# Designing a minibinder against a TenpIN family toxin

A site built from exposed strands and charged helices poses a mixed chemical problem: a binder must satisfy backbone hydrogen bonds, cover nonpolar patches and accommodate lysines and arginines, all at once. Here the site belongs to a bacterial TenpIN family toxin from a type III toxin-antitoxin system, and the binder has 83 residues.

Target sequence: MAKIKLHQLTQDFYDEHSHLTEIADKNSNGNLEDKGRGYGVLMIQIKGYQFAIPLRSKMKHKENFPTKVYTQHNKQYRKGLDYTKAIIITDPRFVSHRSFKIPQDEFLKIVNSENRIIQSFEKYVNRYVQAYNTGDENILRRYQFSTLQNYHTELGCVSITNYSEQQTS

Starting binder: GYVRVAFIINGLGILQDEDGRIYLAVEDEEKGPELRPVPESLRARALALMELAAADPAANKDAAFDEALDLLDDIDEEEDDDD

A model of the two together, with the target as the first chain:
């Protein structure tokens, strides 16, 4: 059984999630547009949440699983799963049954790397949770454009300030 | 003469020319692959990568891709350190 499946999301997803910060496909007016983007849908062990990780091109950052590297106009880019734009799927009605097709060699790289992808994405999420829980501002700054900022409750983030305030009485 | 090709996968490859110089190859959207010379400081890693890929091409292709990409990133960093 495949652990990562490539799906589009439904119009209901796009209609109901324009409030999420840093989410892919939000235009300059703040509207979330259904552009038919494919997502790798997977589970990680933190509270059993299902995540959808978008397929993107022209990535220059390294928080991704690259399925291809290429140049264009003398600049190097990655294609693949962009961990920084991952979203939590709260209801199966948000995942479309429509297949999303990519070149065979890119598809095979995902299929052959499923455990690596799950482990590396889980590590990406856990690093954020740990940084938030300890107040590590250097690490938190690296997540300033990450969609994980939407999910403190789901990820079990605990504010360190609650501990400190118990000493004020 | 001859070019040794250890692999070409997912847009990346590694090549050695008849004089022994090593290049990373990167697919380009509009032209043939862009060849990036591997500097002497990184040559040992490039040779190890070619050996990794040759030892078991099917089993090692994803690890070889990952190391090729790391090498490419390190070449870019050395070019930026000139000034």
């Amino acid at each position: 059984m495949a652990k990562i499946k490539l799906h589009q999301l439904t119009q209901d997803f796009y209609d109901e999630h324009s409030h999420l910060t840093e989410i892919a496909d939000k235009n300059s007016n703040g509207n979330l547009e259904d552009k038919g983007r494919g997502y790798g849908v997977l589970m990680i062990q933190i509270k059993g949440y299902q995540f959808a990780i978008p397929l993107r091109s022209k990535m220059k950052h390294k928080e991704n699983f690259p399925t291809k590297v290429y140049t264009q106009h003398n600049k190097q880019y990655r294609k693949g799963l962009d961990y920084t734009k991952a979203i939590i799927i709260t209801d199966p009605r948000f995942v479309s049954h429509r297949s999303f097709k990519i070149p065979q060699d890119e598809f095979l790289k995902i299929v052959n790397s499923e455990n690596r992808i799950i482990q590396s994405f889980e590590k990406y999420v856990n690093r954020y949770v740990q940084a938030y829980n300890t107040g590590d501002e250097n690490i938190l700054r690296r997540y300033q454009f990450s969609t994980l900022q939407n999910y403190h409750t789901e990820l079990g983030c605990v504010s360190i300030t609650n501990y400190s305030e118990q000493q004020t009485s | 003469g001859y070019v040794r090709v250890a692999f070409i996968i997912n847009g990346l490859g590694i090549l050695q020319d008849e004089d022994g110089r090593i290049y990373l190859a990167v697919e380009d959207e509009e032209k043939g692959p862009e060849l990036r010379p591997v500097p002497e400081s990184l040559r040992a890693r490039a040779l190890a990568l070619m050996e990794l890929a040759a030892a078991d091409p099917a089993a090692n292709k994803d690890a070889a891709f990952d190391e090729a990409l790391d090498l490419l990133d390190d070449i870019d960093e050395e070019e930026d350190d000139d000034d």

All structures and outcomes here are computed predictions, and none comes from an experiment. Each variant is made from the template, the best design so far, and compared with it. Substitutions always refer to the binder.

## The second helix and the loop at position 10

The first variant is D62N/L69V, both in the binder's second helix. D62 only grazes target K109, N112 and S113, while L69 rests against target P66, V69 and R78. The variant is superior by the score and becomes the template. N62 hydrogen-bonds through its backbone to target K109, and the smaller valine keeps only the contact with target P66. The helix may settle better this way, though neither substitution can be credited alone.

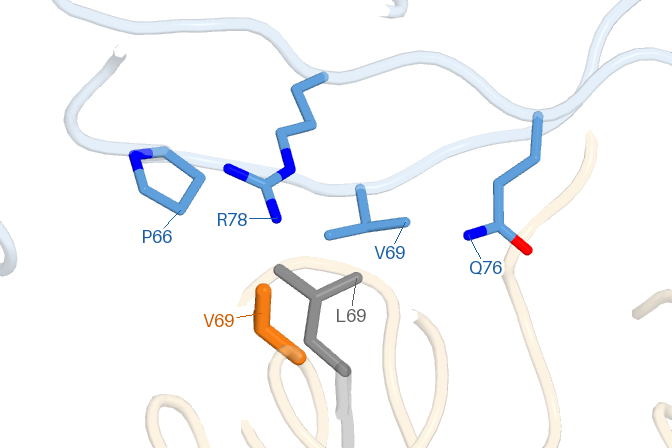
L69V beside target P66, V69, Q76 and R78, with the old side chain gray, the new one orange and target residues blue. The close-ups each come from a single predicted structure, whose polar contacts are dashed; the discussion ignores those that don't recur across predictions.

N10W/V69E changes that valine and a loop asparagine, which hydrogen-bonds to the backbone of target T67, V69 and D105. By the score, the result is far inferior. W10 keeps the bonds to target V69 and D105 but loses the one to T67. E69 trades target P66 for a salt bridge to R78, and binder D66 loses its bridge to target K109. The new ion pair probably cannot repay the lost packing and hydrogen bonding.

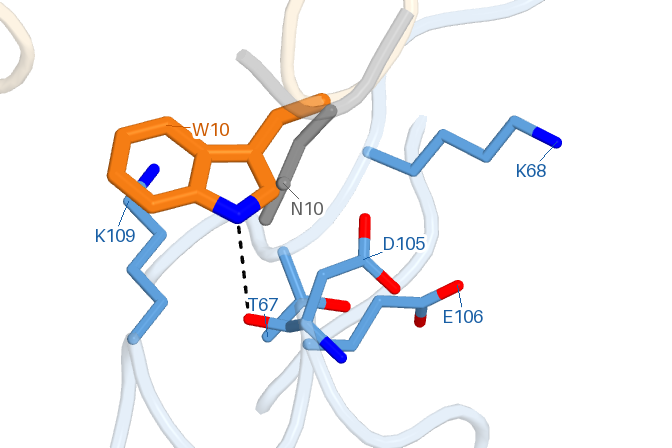
N10W near target T67, K68, D105, E106 and K109.

N10H/D28S replaces the same asparagine along with a loop aspartate that hydrogen-bonds to target T71. This variant is far inferior, and no reliable binding arrangement is predicted. Both new residues are polar, but a ring and a shorter hydroxyl side chain may not reach the original partners.

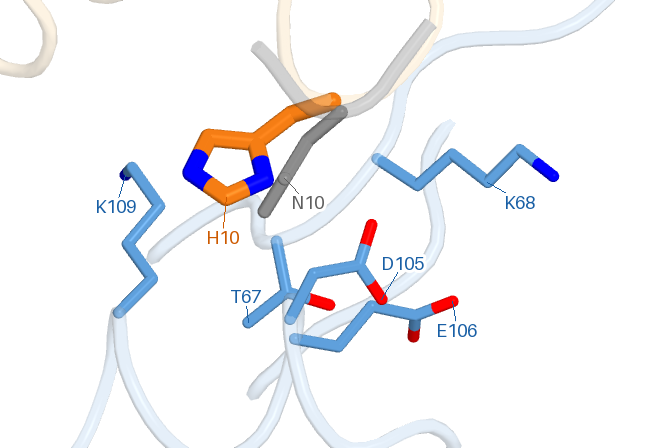
N10H with target T67, K68, D105, E106 and K109.

## Along the target's strand

In V26S/E29I, the binder's V26 starts out against target V69, Y70 and T71. E29 touches target Y70, hydrogen-bonds to Q72 and pairs its backbone with T71. The score places the variant far below the template. I29 preserves the backbone pairing and lies against target Y70 and Q72, but S26 offers only a hydrogen bond to T71, and binder D28 loses its own bond there. Uncovering the strand's nonpolar surface is a likely cost.

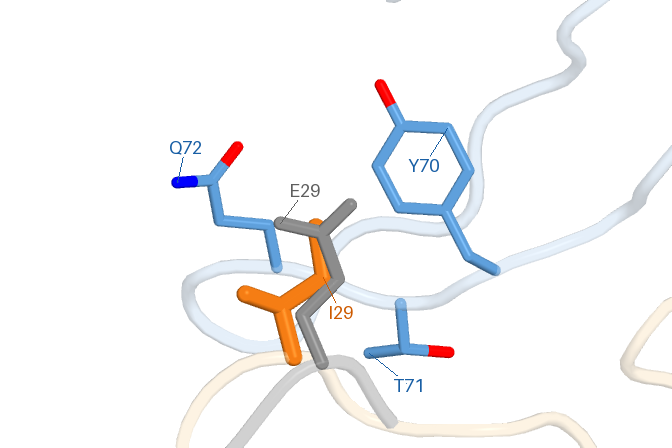
E29I alongside target Y70, T71 and Q72.

L12K/V69I alters two nonpolar contacts: the binder's strand residue L12 on target V69, and the binder's V69 on target P66. It proves far inferior, and its placement on the target is uncertain. Putting a charge against a valine is the more obvious suspect, although the larger isoleucine could also matter.

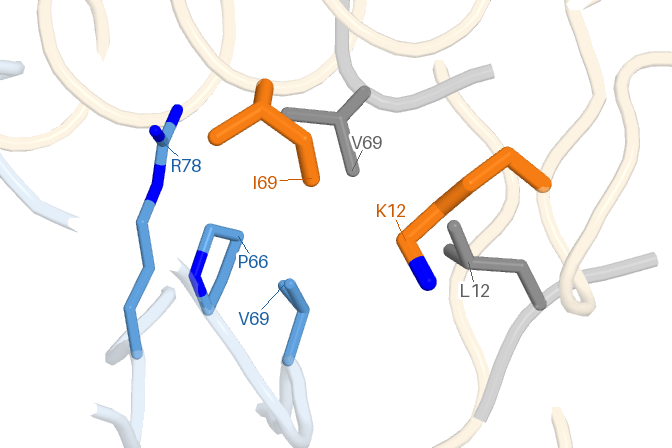
V69I and L12K with target P66, V69 and R78.

N10W/D28Q revisits the asparagine bonded to the target's backbone and the aspartate bonded to target T71. Again the variant is far inferior by the score, with no dependable model of the complex. All three replacements of N10 accompany large losses, suggesting that its compact amide matters, though it is never changed alone.

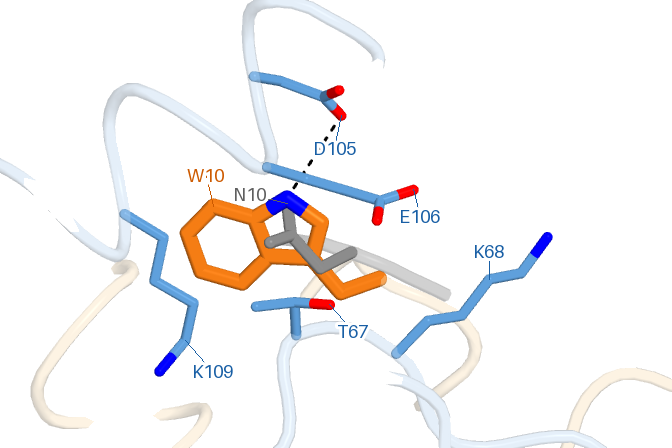
N10W shown with target T67, K68, D105, E106 and K109.

E27M/D28Q pairs the same glutamine with a change at E27, which forms a salt bridge to target K68 and a backbone bond to target T71. This variant is inferior. M27 retains the backbone bond without the bridge, Q28 merely touches target T71, and binder E29 loses its backbone pairing. New polar contacts elsewhere apparently do not compensate for the loosened loop. The milder loss also hints that W10 contributes to the preceding result.

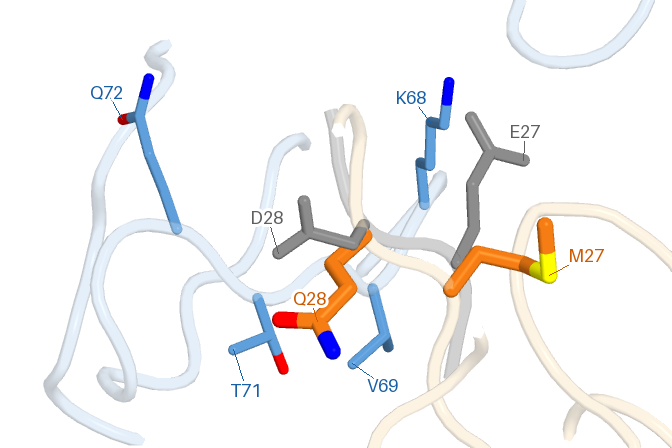
E27M and D28Q beside target K68, V69, T71 and Q72.

I9M/V26P changes two binder strand residues: I9, which just brushes target K109, and V26, which covers target V69, Y70 and T71. The outcome is far inferior by the score, and the binder finds no well-defined position. Proline lacks a backbone NH and may distort the strand just before the loop that pairs with the target.

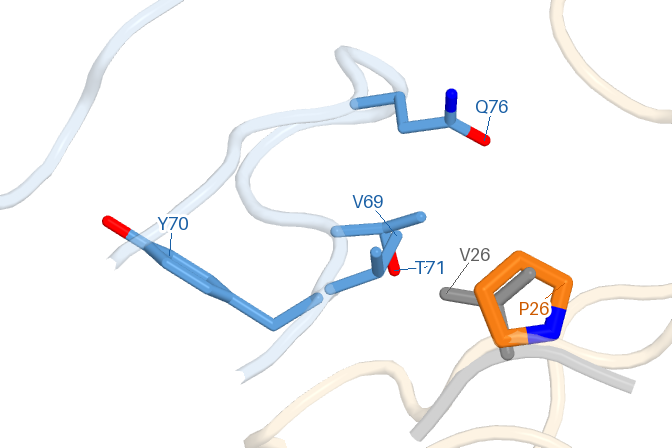
V26P near target V69, Y70, T71 and Q76.

V26I/R36L changes that valine again, together with R36, which hydrogen-bonds to target Q76 from the binder's fourth strand. By the score it is superior, and both substitutions enter the template. I26 keeps the valine's three partners and reaches target Q76, which L36 scarcely contacts. Binder L72 also meets target V69, and binder E77 forms a salt bridge to target K62. Isoleucine plausibly fills more space while keeping the branched shape that suits a strand, but L36 may contribute too.

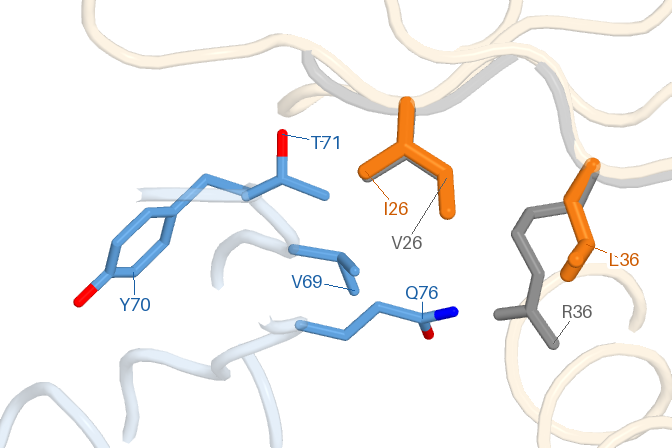
V26I and R36L with target V69, Y70, T71 and Q76.

## Charged side chains of the loop and helix

E27N/D66E involves two acidic residues. E27 pairs with target K68, and D66, in the second helix, forms salt bridges to target K109 and R116. The variant is far inferior, with no trustworthy docking. N27 removes a charge, while E66 keeps one but holds it farther out, so either lost attraction or altered reach could be responsible.

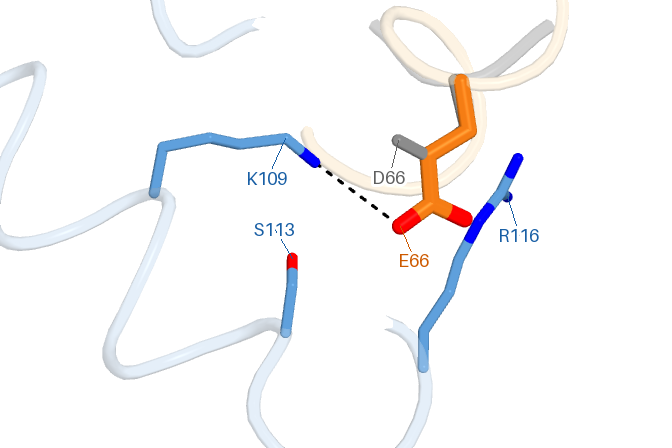
D66E near target K109, S113 and R116.

E29R/L72R puts arginine in place of E29, which lies against target Y70 and Q72, and of the helix residue L72, which touches target V69. The score marks it far inferior, and the predicted arrangement is unreliable. Added positive charge may suit this lysine- and arginine-rich site poorly, particularly where it replaces a nonpolar contact.

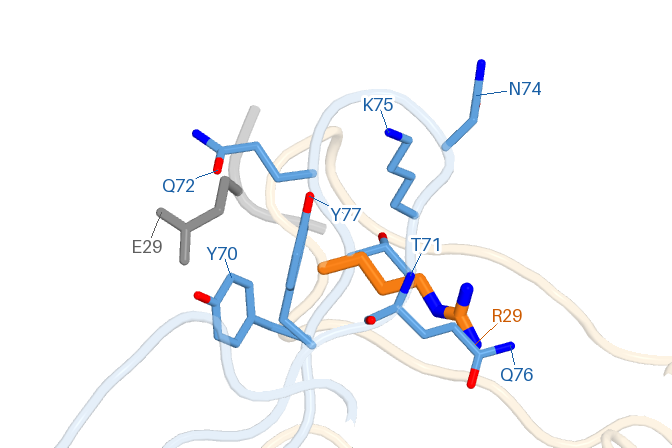
E29R, laid onto the template's pose, with target Y70, T71, Q72, N74 and Q76.

## The helices and their surroundings

L15A/I75V shortens one side chain in the binder's second strand and another in its second helix, neither in steady contact with the target. The variant is superior by the score and becomes the template. The new residues make no steady contact either. Binder N62 now leans on target K109 and binder F65 shifts from target P66 to T67, while binder N10 and E27 lose their contacts with target K68. A small internal adjustment is possible, but the contacts do not explain the gain.

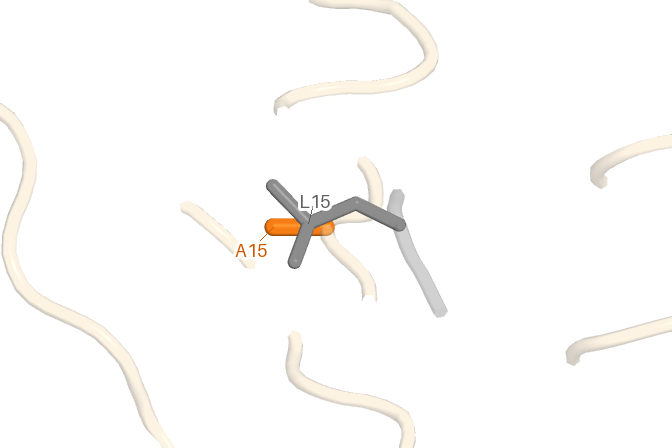
L15A, with no target residue close enough to be drawn.

E29M/F65I replaces the glutamate on target Y70 and the helix phenylalanine that spans target T67, K68, V69 and K109. It is far inferior, and no convincing complex emerges. Isoleucine probably cannot cover what the aromatic ring does. However, every replacement of E29 also accompanies a large loss, so the cause remains open.

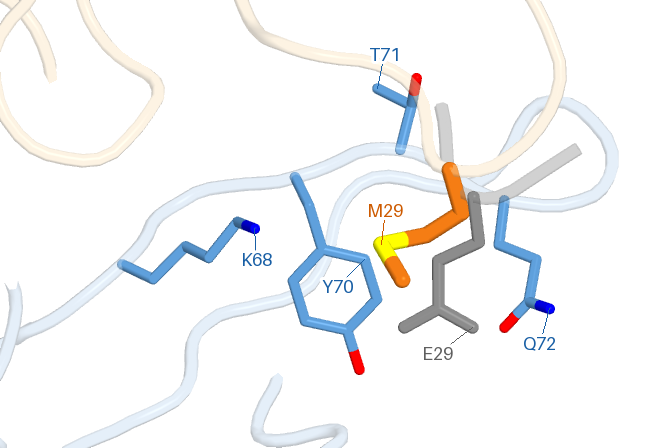
E29M beside target K68, Y70, T71 and Q72.

I26T/D66Y changes the isoleucine lying across the target's strand and the aspartate paired with target K109 and R116. By the score, the variant is far inferior. T26 hydrogen-bonds to target T71 and touches Q76, but leaves V69 and Y70. Y66 contacts target F65, P66, K109 and R116 and bonds to the P66 backbone, yet forms no salt bridges. Binder D28 and N62 lose hydrogen bonds as well. As with S26, a hydroxyl seems a poor exchange for nonpolar cover, and the missing charge may add to the cost.

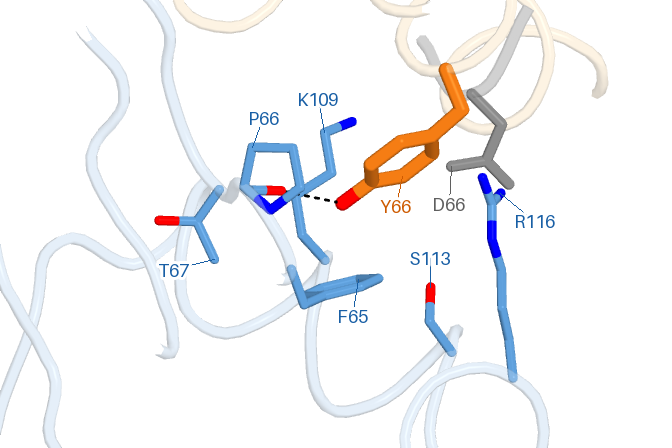
D66Y with target F65, P66, T67, K109, S113 and R116.

L47E/A59R introduces a charge into each binder helix, at positions without steady target contacts. The variant is about equal by the score, and the template stays. E47 and R59 also remain clear of the target, which probably explains the tolerance.

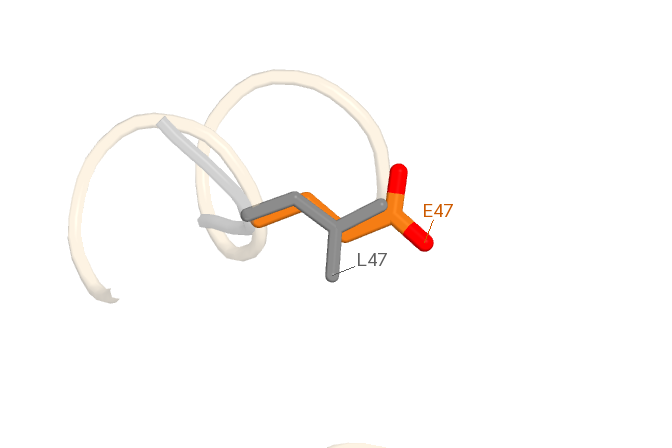
L47E, with no target residue near enough to appear.

## What the target asks of a binder

The best design carries L15A/V26I/R36L/D62N/L69V/I75V. It is far superior to the starting binder by the score, and its interface is predicted with confidence.

Final binder: GYVRVAFIINGLGIAQDEDGRIYLAIEDEEKGPELLPVPESLRARALALMELAAADPAANKNAAFDEAVDLLDDVDEEEDDDD

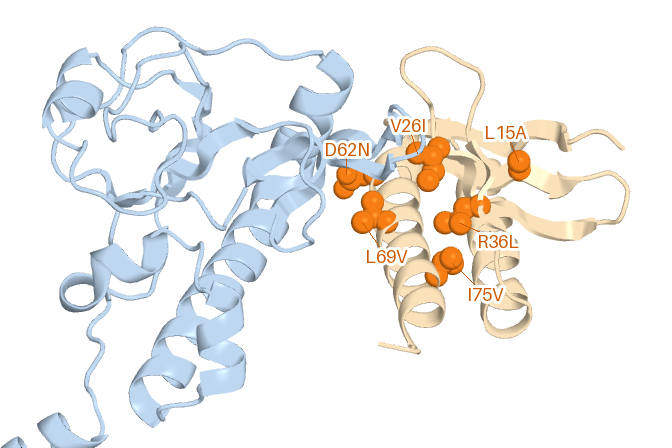
The whole final complex, with the target pale blue, the binder pale orange and side chains that differ from the start as orange spheres.

Because substitutions come in pairs, preferences at single positions are inferences. The predictions favor a binder that grips the target's strand through its backbone: N10 pairs with target V69, and E27 and E29 with target T71. Short polar side chains reinforce this grip, with N10 bonding to the backbone of target T67 and D105, and D28 to T71. The salt bridge to target K68 appears dispensable.

Around these bonds, the predictions favor nonpolar cover: L12 on target V69, a branched residue such as I26 across target V69 to T71 and Q76, the ring of F65 between the target's strand and K109, and a small valine at binder position 69 against target P66. The basic rim suits short acidic side chains, D66 for target K109 and R116 and D73 for target R78, with neutral N62 hydrogen-bonding to target K109, N112 and S113.

The predictions argue against rings at binder position 10, hydroxyls or proline at 26, charges on the nonpolar contacts at 12, 69 and 72, and replacing D28, E29, F65 or D66. A newly formed hydrogen bond or salt bridge is not enough to expect tighter binding when it displaces these interactions.